Shaping a Nanobody Against a CBS-Domain Protein

Our target is a putative signal-transduction protein with CBS domains, from Burkholderiales.

Target sequence: MKQTISSLMQRDVCSAGADDTLQTVESKMLARGLTWVPVVDESGAVLGVISSLDLLRFHADGKDAAKVCAWQICTYKPISVPPDASLSDVARLMVEAGIHHVVVMDGSAIKGVVSSLDFVKTFKD

Its site combines aromatic and aliphatic side chains, acidic residues and exposed backbone.

Starting nanobody: QLQLVESGGGLVQAGGSMRLSCAASRNPYLPFAGWHRQAPGKQRELVAKILGSIATYADSVKGRFTISRDNTKNTVYLQMNSLKVEDTAVYYCAAWDSPERSLYWGQGTQVTVSS

In silico complex, binder last:
């Protein structure tokens, strides 16, 4: 059986709410050591993603993180894959798109996230 | 240059119903759309919004107003039922154009509720 991305993905997904302030998003990311979080609405459907680079750009503009919501800053329509996508297809997608994280989705529901480190881990043994 | 055009306003008797429409000038992805209103001498207030898949309402209109959208027509609606004189205001549509990362506003439509 070919391995699918569901075998590699992290199922414990820390997300930000669309109406969270960016200050709250930063606190979540710092507390969990994250460089990237999905942004979801109250139904749990993915709206977008926020990366550490997005936060860096925001603060470079001198804006107040307590006065801006996650939905205003996030990158909409994030690249996602279904749980049955093959590892090689997901790896190719990540390389071609120049991204380090993908959301694993079944319809609108988040099933997990995969990082480039998750792939690297498969080779350490 | 996303343009938002409101329509459907006018005069209505208390207890009546009215539907406002907000048509977008092109077919963008609109993750946020909302209706605000401003009565004479009052600050503009949020009435209803859709963010992603979730609609949210001001307490003063819950159960009476419904926001919805039709992505095939690039149109956002506000259905207003059981109208009260206190609902008299200019109603403004707002939408976030995701490619431009910008919030756009319509010019407003007057709603007048008579007793």
């Amino acid at each position: 059986m070919k391995q699918t991305i569901s075998s590699l993905m992290q199922r414990d997904v820390c997300s930000a709410g669309a109406d969270d302030t960016l200050q709250t998003v930063e606190s979540k990311m710092l507390a969990r050591g994250l460089t990237w979080v999905p942004v979801v609405d109250e139904s749990g459907a993915v709206l977008g993603v926020i990366s550490s680079l997005d936060l860096l750009r925001f603060h470079a503009d001198g804006k107040d993180a307590a006065k801006v919501c996650a939905w205003q800053i996030c990158t909409y329509k994030p690249i996602s894959v279904p749980p049955d996508a093959s590892l090689s297809d997901v790896a190719r997608l990540m390389v071609e798109a120049g991204i380090h994280h993908v959301v694993v989705m079944d319809g609108s529901a988040i099933k997990g996230v995969v990082s480039s480190l998750d792939f690297v881990k498969t080779f350490k043994d | 240059q996303l343009q938002l055009v409101e329509s459907g306003g006018g005069l209505v008797q208390a207890g009546g119903s009215m539907r406002l429409s907000c048509a977008a000038s092109r077919n963008p992805y609109l993750p946020f759309a909302g209706w605000h209103r401003q009565a004479p001498g009052k600050q503009r207030e949020l009435v209803a919004k859709i963010l992603g898949s979730i609609a949210t309402y001001a307490d003063s209109v819950k159960g009476r107003f419904t926001i919805s959208r039709d992505n095939t027509k690039n149109t956002v609606y506000l259905q207003m039922n059981s109208l009260k004189v206190e609902d008299t205001a200019v109603y403004y549509c707002a939408a976030w154009d995701s490619p431009e990362r910008s919030l756009y506003w319509g010019q407003g439509t007057q709603v007048t509720v008579s007793s």

All structures and binding outcomes here are computer predictions, not measurements. Numbering runs sequentially along each chain, and replacements are always in the nanobody.

At the start, CDR1 lays Tyr29, Pro31 and Phe32 across target Trp71, Tyr76 and Lys77. CDR2 reaches target Asp19, Leu47 and the stretch from Asp41 to Ser43, while CDR3 sets Trp96 against target Trp71 and Gln72. Each design is built on and compared with the best so far, the template.

Problem: Tell me if Tyr29Trp with Arg101His compromises binding.

Solution: No, predicted binding is about the same, and the template stays. Trp29 loses tyrosine's packing against target Tyr76 and Lys77. His101 touches target Ile73 without arginine's hydrogen bond to its backbone. A new hydrogen bond from binder Trp96 to the backbone of target Gln72 may compensate.

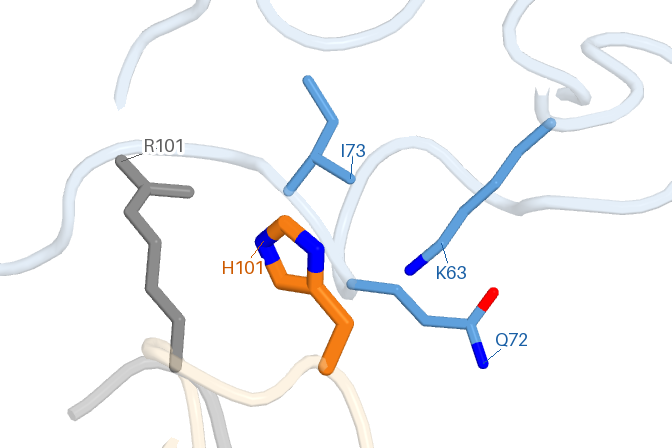
Arg101His near target Lys63, Gln72 and Ile73, with the old binder overlaid on the new pose (old side chain gray, new orange, target blue). Here and below, any dashes link polar atoms that lie close in one sampled model; the text goes by what most predictions agree on, which may be fewer bonds.

Problem: Suppose we drop Phe32Val from the panel. Would we miss a better binder?

Solution: Yes, it is predicted to bind better and becomes the template. Phenylalanine touches target Trp71, whereas valine also meets Tyr76. The smaller side chain may let the loops settle closer: binder Pro31 now reaches target Leu47, and binder Trp96 and Ser98 hydrogen-bond to the backbones of target Gln72 and Cys74, respectively.

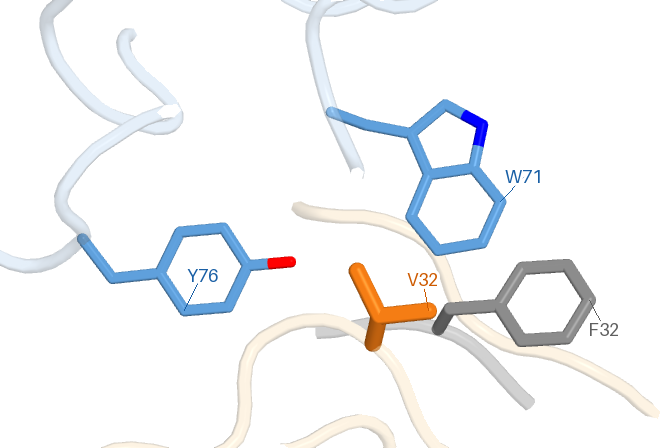
Phe32Val beside target Trp71 and Tyr76.

Problem: Do Tyr29Asp, Leu51Ile and Ser98Thr bring a gain in affinity?

Solution: No, predicted affinity falls sharply, and no reliable pose emerges. In the template, Tyr29 and Ser98 both touch target Tyr76, while Leu51 meets target Trp71. A charge and two beta-branched side chains may suit these rings poorly, but their effects cannot be separated.

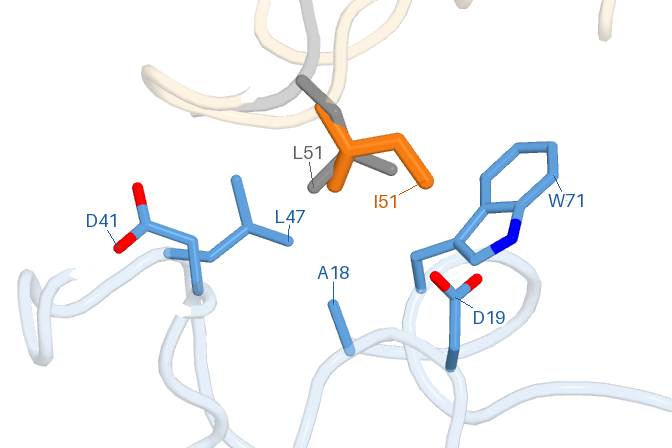
Leu51Ile near target Ala18, Leu47 and Trp71.

Problem: Is Tyr29Ala with Leu51Val expected to increase affinity?

Solution: No, a large decrease is expected, and the nanobody's placement becomes uncertain. Both side chains shrink, possibly giving up too much packing against target Trp71 and Tyr76 at once.

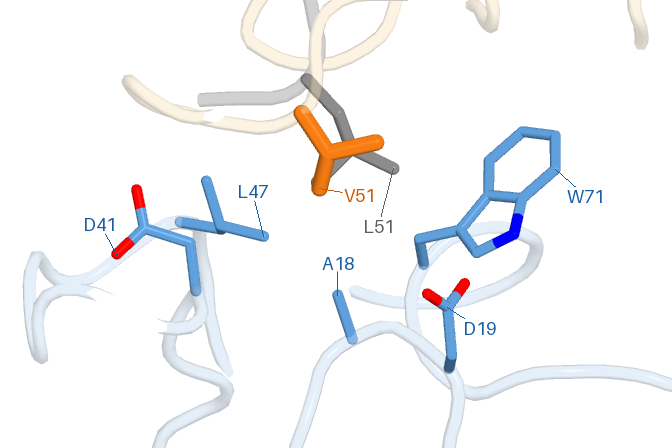
Leu51Val near target Ala18, Leu47 and Trp71.

Problem: Are Leu51Ile, Gly52Leu and Ser53Thr likely to strengthen binding?

Solution: No, they are predicted to be neutral, so the template stands. Ile51 keeps target Trp71 and adds Ala18 and Leu47. Leu52 covers target Asp41, Ala45 and Leu47, a surface glycine only grazes, and binder Lys49 gains a salt bridge to target Asp19. Thr53, however, loses serine's hydrogen bonds to target Asp41 and Ser43.

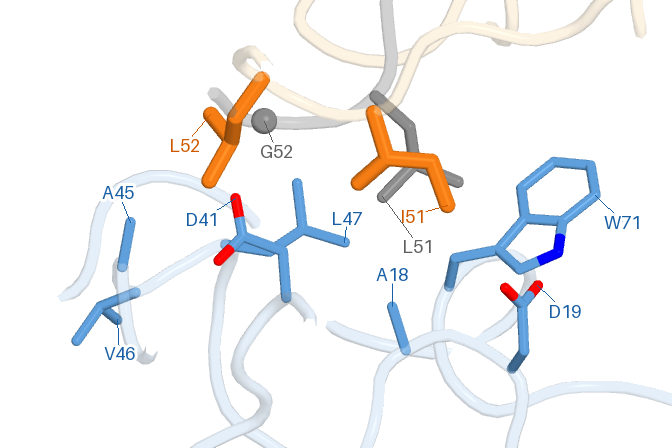
Leu51Ile and Gly52Leu near target Ala18, Asp41, Ala45, Leu47 and Trp71.

Problem: Tell me if Tyr29Val, Ile54Leu and Ser98Gly compromise binding.

Solution: Yes, modelled binding suffers badly, leaving no trustworthy pose. The template's Tyr29 rests on target Tyr76, its Ile54 lies along target Asp41 to Ser43, and its Ser98 bonds to the backbone of target Cys74. Glycine removes a hydroxyl and adds flexibility, which may compound losing the aromatic ring.

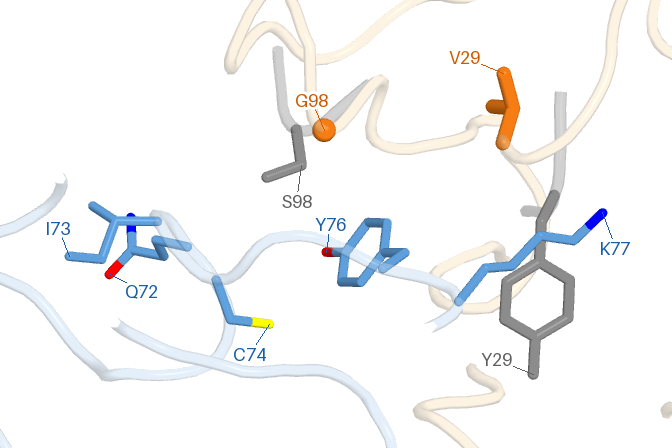
Ser98Gly and Tyr29Val near target Cys74, Tyr76 and Lys77.

Problem: Would discarding the design with Pro31Ile, Val32Ala and Leu51Ala mean missing a better binder?

Solution: No, predicted binding declines steeply, without a dependable pose. The original residues together cover target Leu47, Trp71 and Tyr76. Two alanines offer less hydrophobic surface, and losing proline may loosen CDR1.

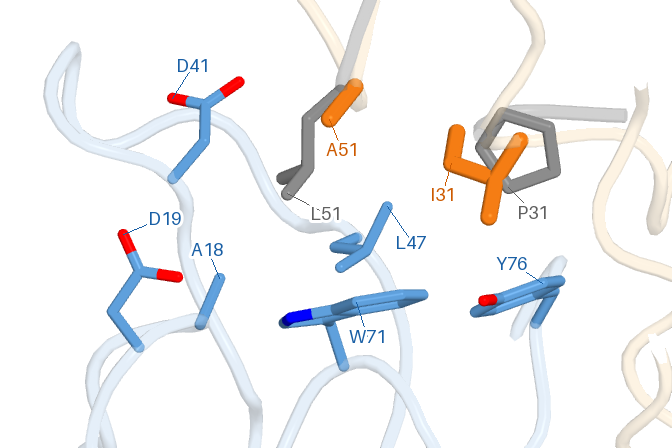
Leu51Ala and Pro31Ile, overlaid on the template's pose, near target Leu47, Trp71 and Tyr76.

Problem: Are Ile54Arg, Trp96Asp and Ser98Ala a gain-of-affinity combination?

Solution: No, computed affinity drops greatly, and the pose is unresolved. Arginine might seem suited to target Asp41 and Glu42, which isoleucine touches. But Asp96 replaces a broad ring lying against target Trp71, Gln72 and Tyr76, and Ala98 lacks serine's hydroxyl. Those losses could outweigh any attraction.

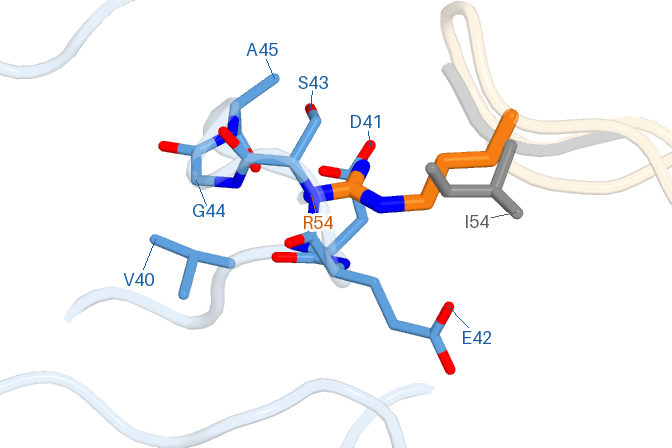
Ile54Arg, overlaid on the template's pose, near target Asp41, Glu42 and Ser43.

Problem: Are Tyr29Glu, Val32Arg and Ser98Gln expected to increase affinity?

Solution: No, a large decrease is expected, with no convincing placement. All three template residues touch target Tyr76, and burying long charged or polar side chains around that ring is plausibly costly.

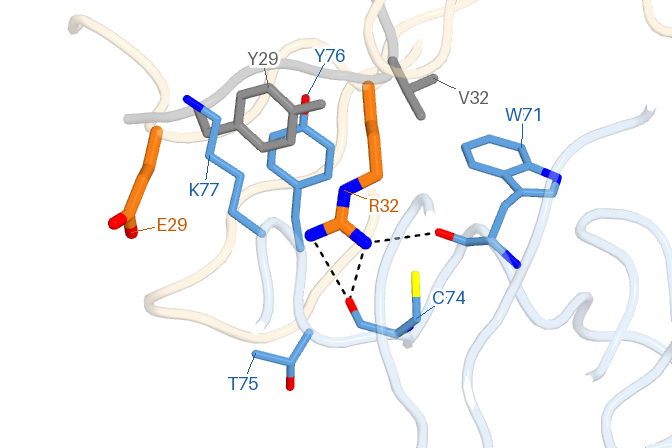
Val32Arg and Tyr29Glu near target Trp71, Tyr76 and Lys77.

Problem: Are Leu51Ile, Gly52Leu and Leu103Met likely to strengthen binding?

Solution: Yes, stronger binding is predicted, and this becomes the template. Ile51 and Leu52 again extend the packing over target Ala18, Ala45 and Leu47, and binder Lys49 pairs with target Asp19. Ser53 loses its hydrogen bonds just as Thr53 does, and neither residue at binder position 103 makes steady contact. The contacts therefore don't explain why this design beats its Ser53Thr counterpart.

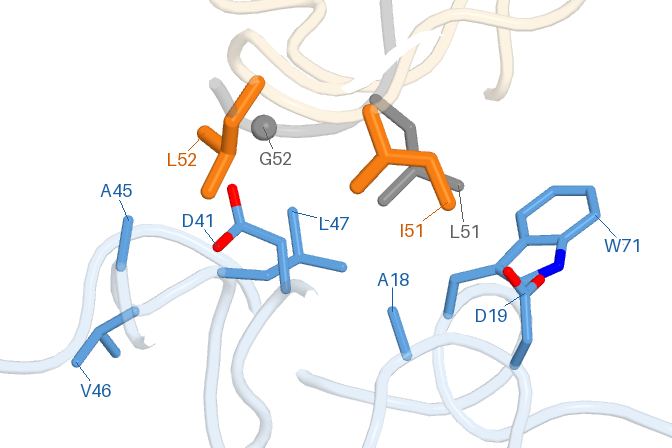
Leu51Ile and Gly52Leu beside target Ala18, Asp41, Ala45, Leu47 and Trp71.

Problem: Tell me if Ile54Ser with Ala55Pro compromises binding.

Solution: It doesn't; predicted binding strengthens, and both join the template. Isoleucine merely leans on target Asp41, while serine hydrogen-bonds to it and also touches target Glu42. A hydroxyl plausibly suits this acidic edge better. Pro55, like alanine, makes no lasting contact but may stiffen the loop, so neither replacement gets sole credit.

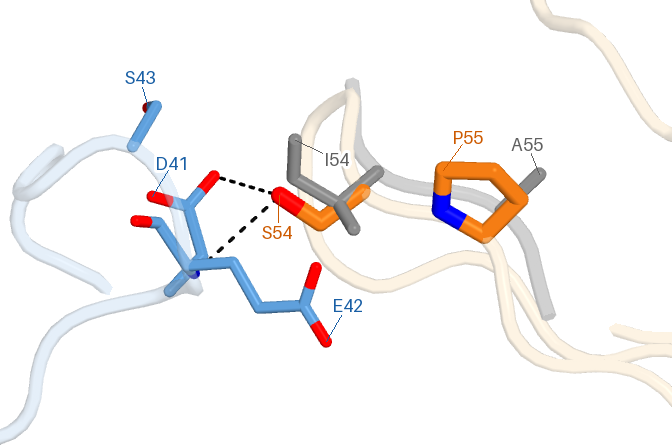
Ile54Ser and Ala55Pro near target Asp41, Glu42 and Ser43.

Problem: Suppose we drop the pair Asp97Glu and Glu100Ile. Would we miss a better binder?

Solution: No, predicted binding is far weaker. Neither original residue holds the target steadily, nor does Ile100, and Glu97 only brushes target Tyr76. Binder Ser98 even gains a hydrogen bond to that tyrosine's backbone, so the contacts leave the decline unexplained.

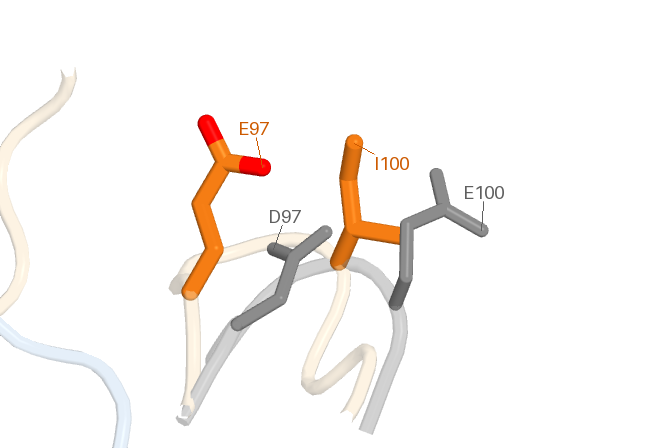
Glu100Ile and Asp97Glu, with no target residue close enough to draw.

Problem: Do Lys49Phe, Thr56Asn and Trp96Thr bring a gain in affinity?

Solution: No, modelled affinity plunges, and no clear pose remains. Phe49 cannot form lysine's salt bridge with target Asp19, and Thr96 is probably too small to span target Trp71, Gln72 and Tyr76. Binder Thr56 only skims the target, making its replacement a less obvious cause.

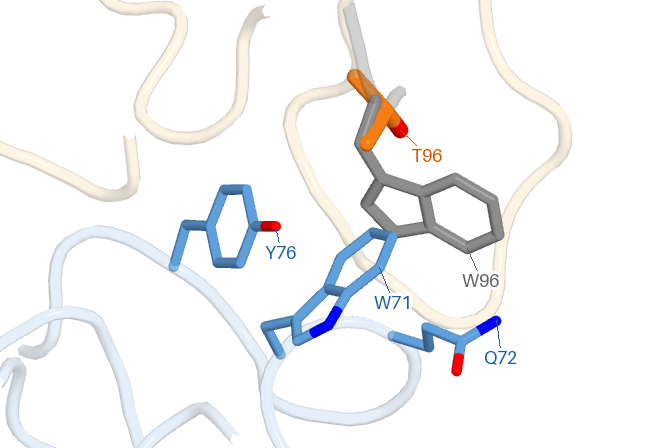
Trp96Thr, overlaid on the template's pose, near target Trp71, Gln72 and Tyr76.

Problem: Is Arg101Lys expected to increase affinity?

Solution: No, little change is expected, and the template keeps arginine. Lysine still lies against target Ile73 but loses the hydrogen bond to its backbone. Binder Trp96 gains one to the backbone of target Gln72, perhaps an even trade.

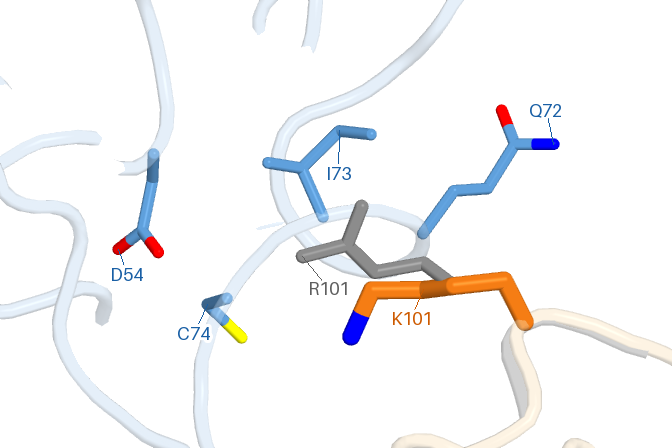
Arg101Lys near target Asp54, Gln72, Ile73 and Cys74.

Problem: Is Ser102Thr likely to strengthen binding?

Solution: No, it is predicted to be neutral and is not carried forward. Neither side chain engages the target steadily, so the extra methyl group probably has nothing to grip.

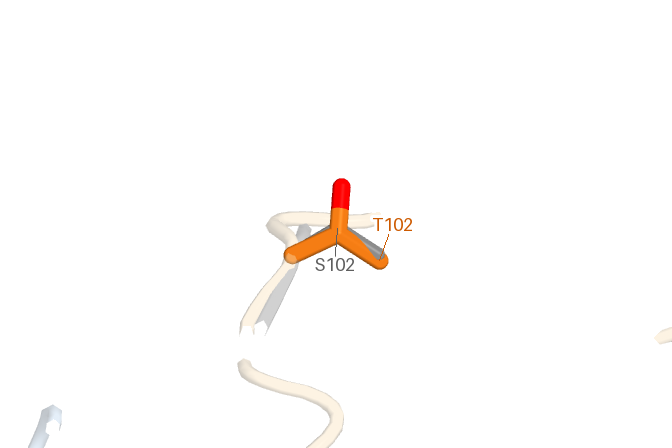
Ser102Thr, with no target residue close enough to draw.

Problem: Tell me if Pro28Ala with Ser53Asp compromises binding.

Solution: Yes, predicted binding weakens. Binder position 28 makes no steady contact either way, while Asp53 loses serine's faint touch on target Asp41, possibly through charge repulsion. Packing also shifts: binder Pro31 and Val32 leave target Leu47, and binder Ile51 and Leu52 pick up target Tyr76.

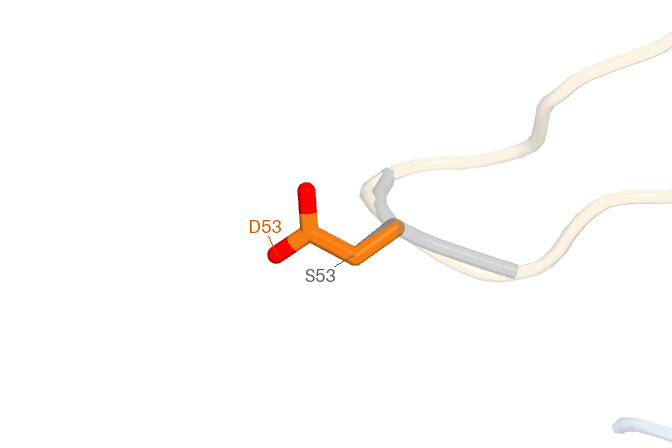
Ser53Asp, with the old binder overlaid on the new pose and no target residue close enough to draw.

Problem: Would setting aside Val32Phe with Trp96Met mean missing a better binder?

Solution: No, computed binding falls heavily, and the pose becomes unreliable. Phenylalanine may crowd the space valine occupies against target Leu47 and Trp71. Methionine, though hydrophobic, lacks the flat face that tryptophan presents to target Trp71, Gln72 and Tyr76.

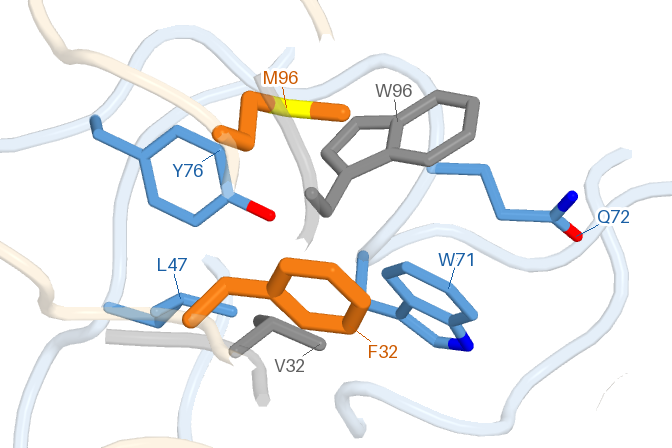
Trp96Met and Val32Phe near target Leu47, Trp71, Gln72 and Tyr76.

The best design carries Phe32Val, Leu51Ile, Gly52Leu, Ile54Ser, Ala55Pro and Leu103Met. It is predicted to bind far better than the starting nanobody, with moderate confidence in its interface.

Final sequence: QLQLVESGGGLVQAGGSMRLSCAASRNPYLPVAGWHRQAPGKQRELVAKIILSSPTYADSVKGRFTISRDNTKNTVYLQMNSLKVEDTAVYYCAAWDSPERSMYWGQGTQVTVSS

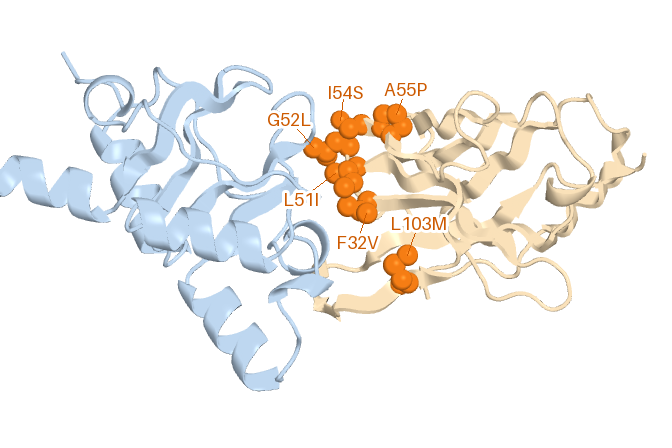
The final complex, with the target pale blue, the nanobody pale orange and side chains that differ from the start as orange spheres.

What does this target want? The predictions favor fitted hydrophobic packing over its Leu47, Trp71 and Tyr76, supplied by binder Tyr29, Pro31, Val32, Ile51, Leu52 and Trp96. Only valine at 32 shows a benefit in isolation. Around that core they favor polar partners: binder Lys49 for target Asp19, binder Ser54 for target Asp41, and binder Ser98 for the backbone of target Cys74. Binder positions 101 and 102 tolerate conservative replacements.

The predictions disfavor designs that replace the binder's Trp96 or Ser98, remove the aromatic ring at 29, shrink 51, put an acid at 53, or combine Asp97Glu with Glu100Ile. Each of these warnings comes from replacements made together, so it points to a risk without isolating a cause.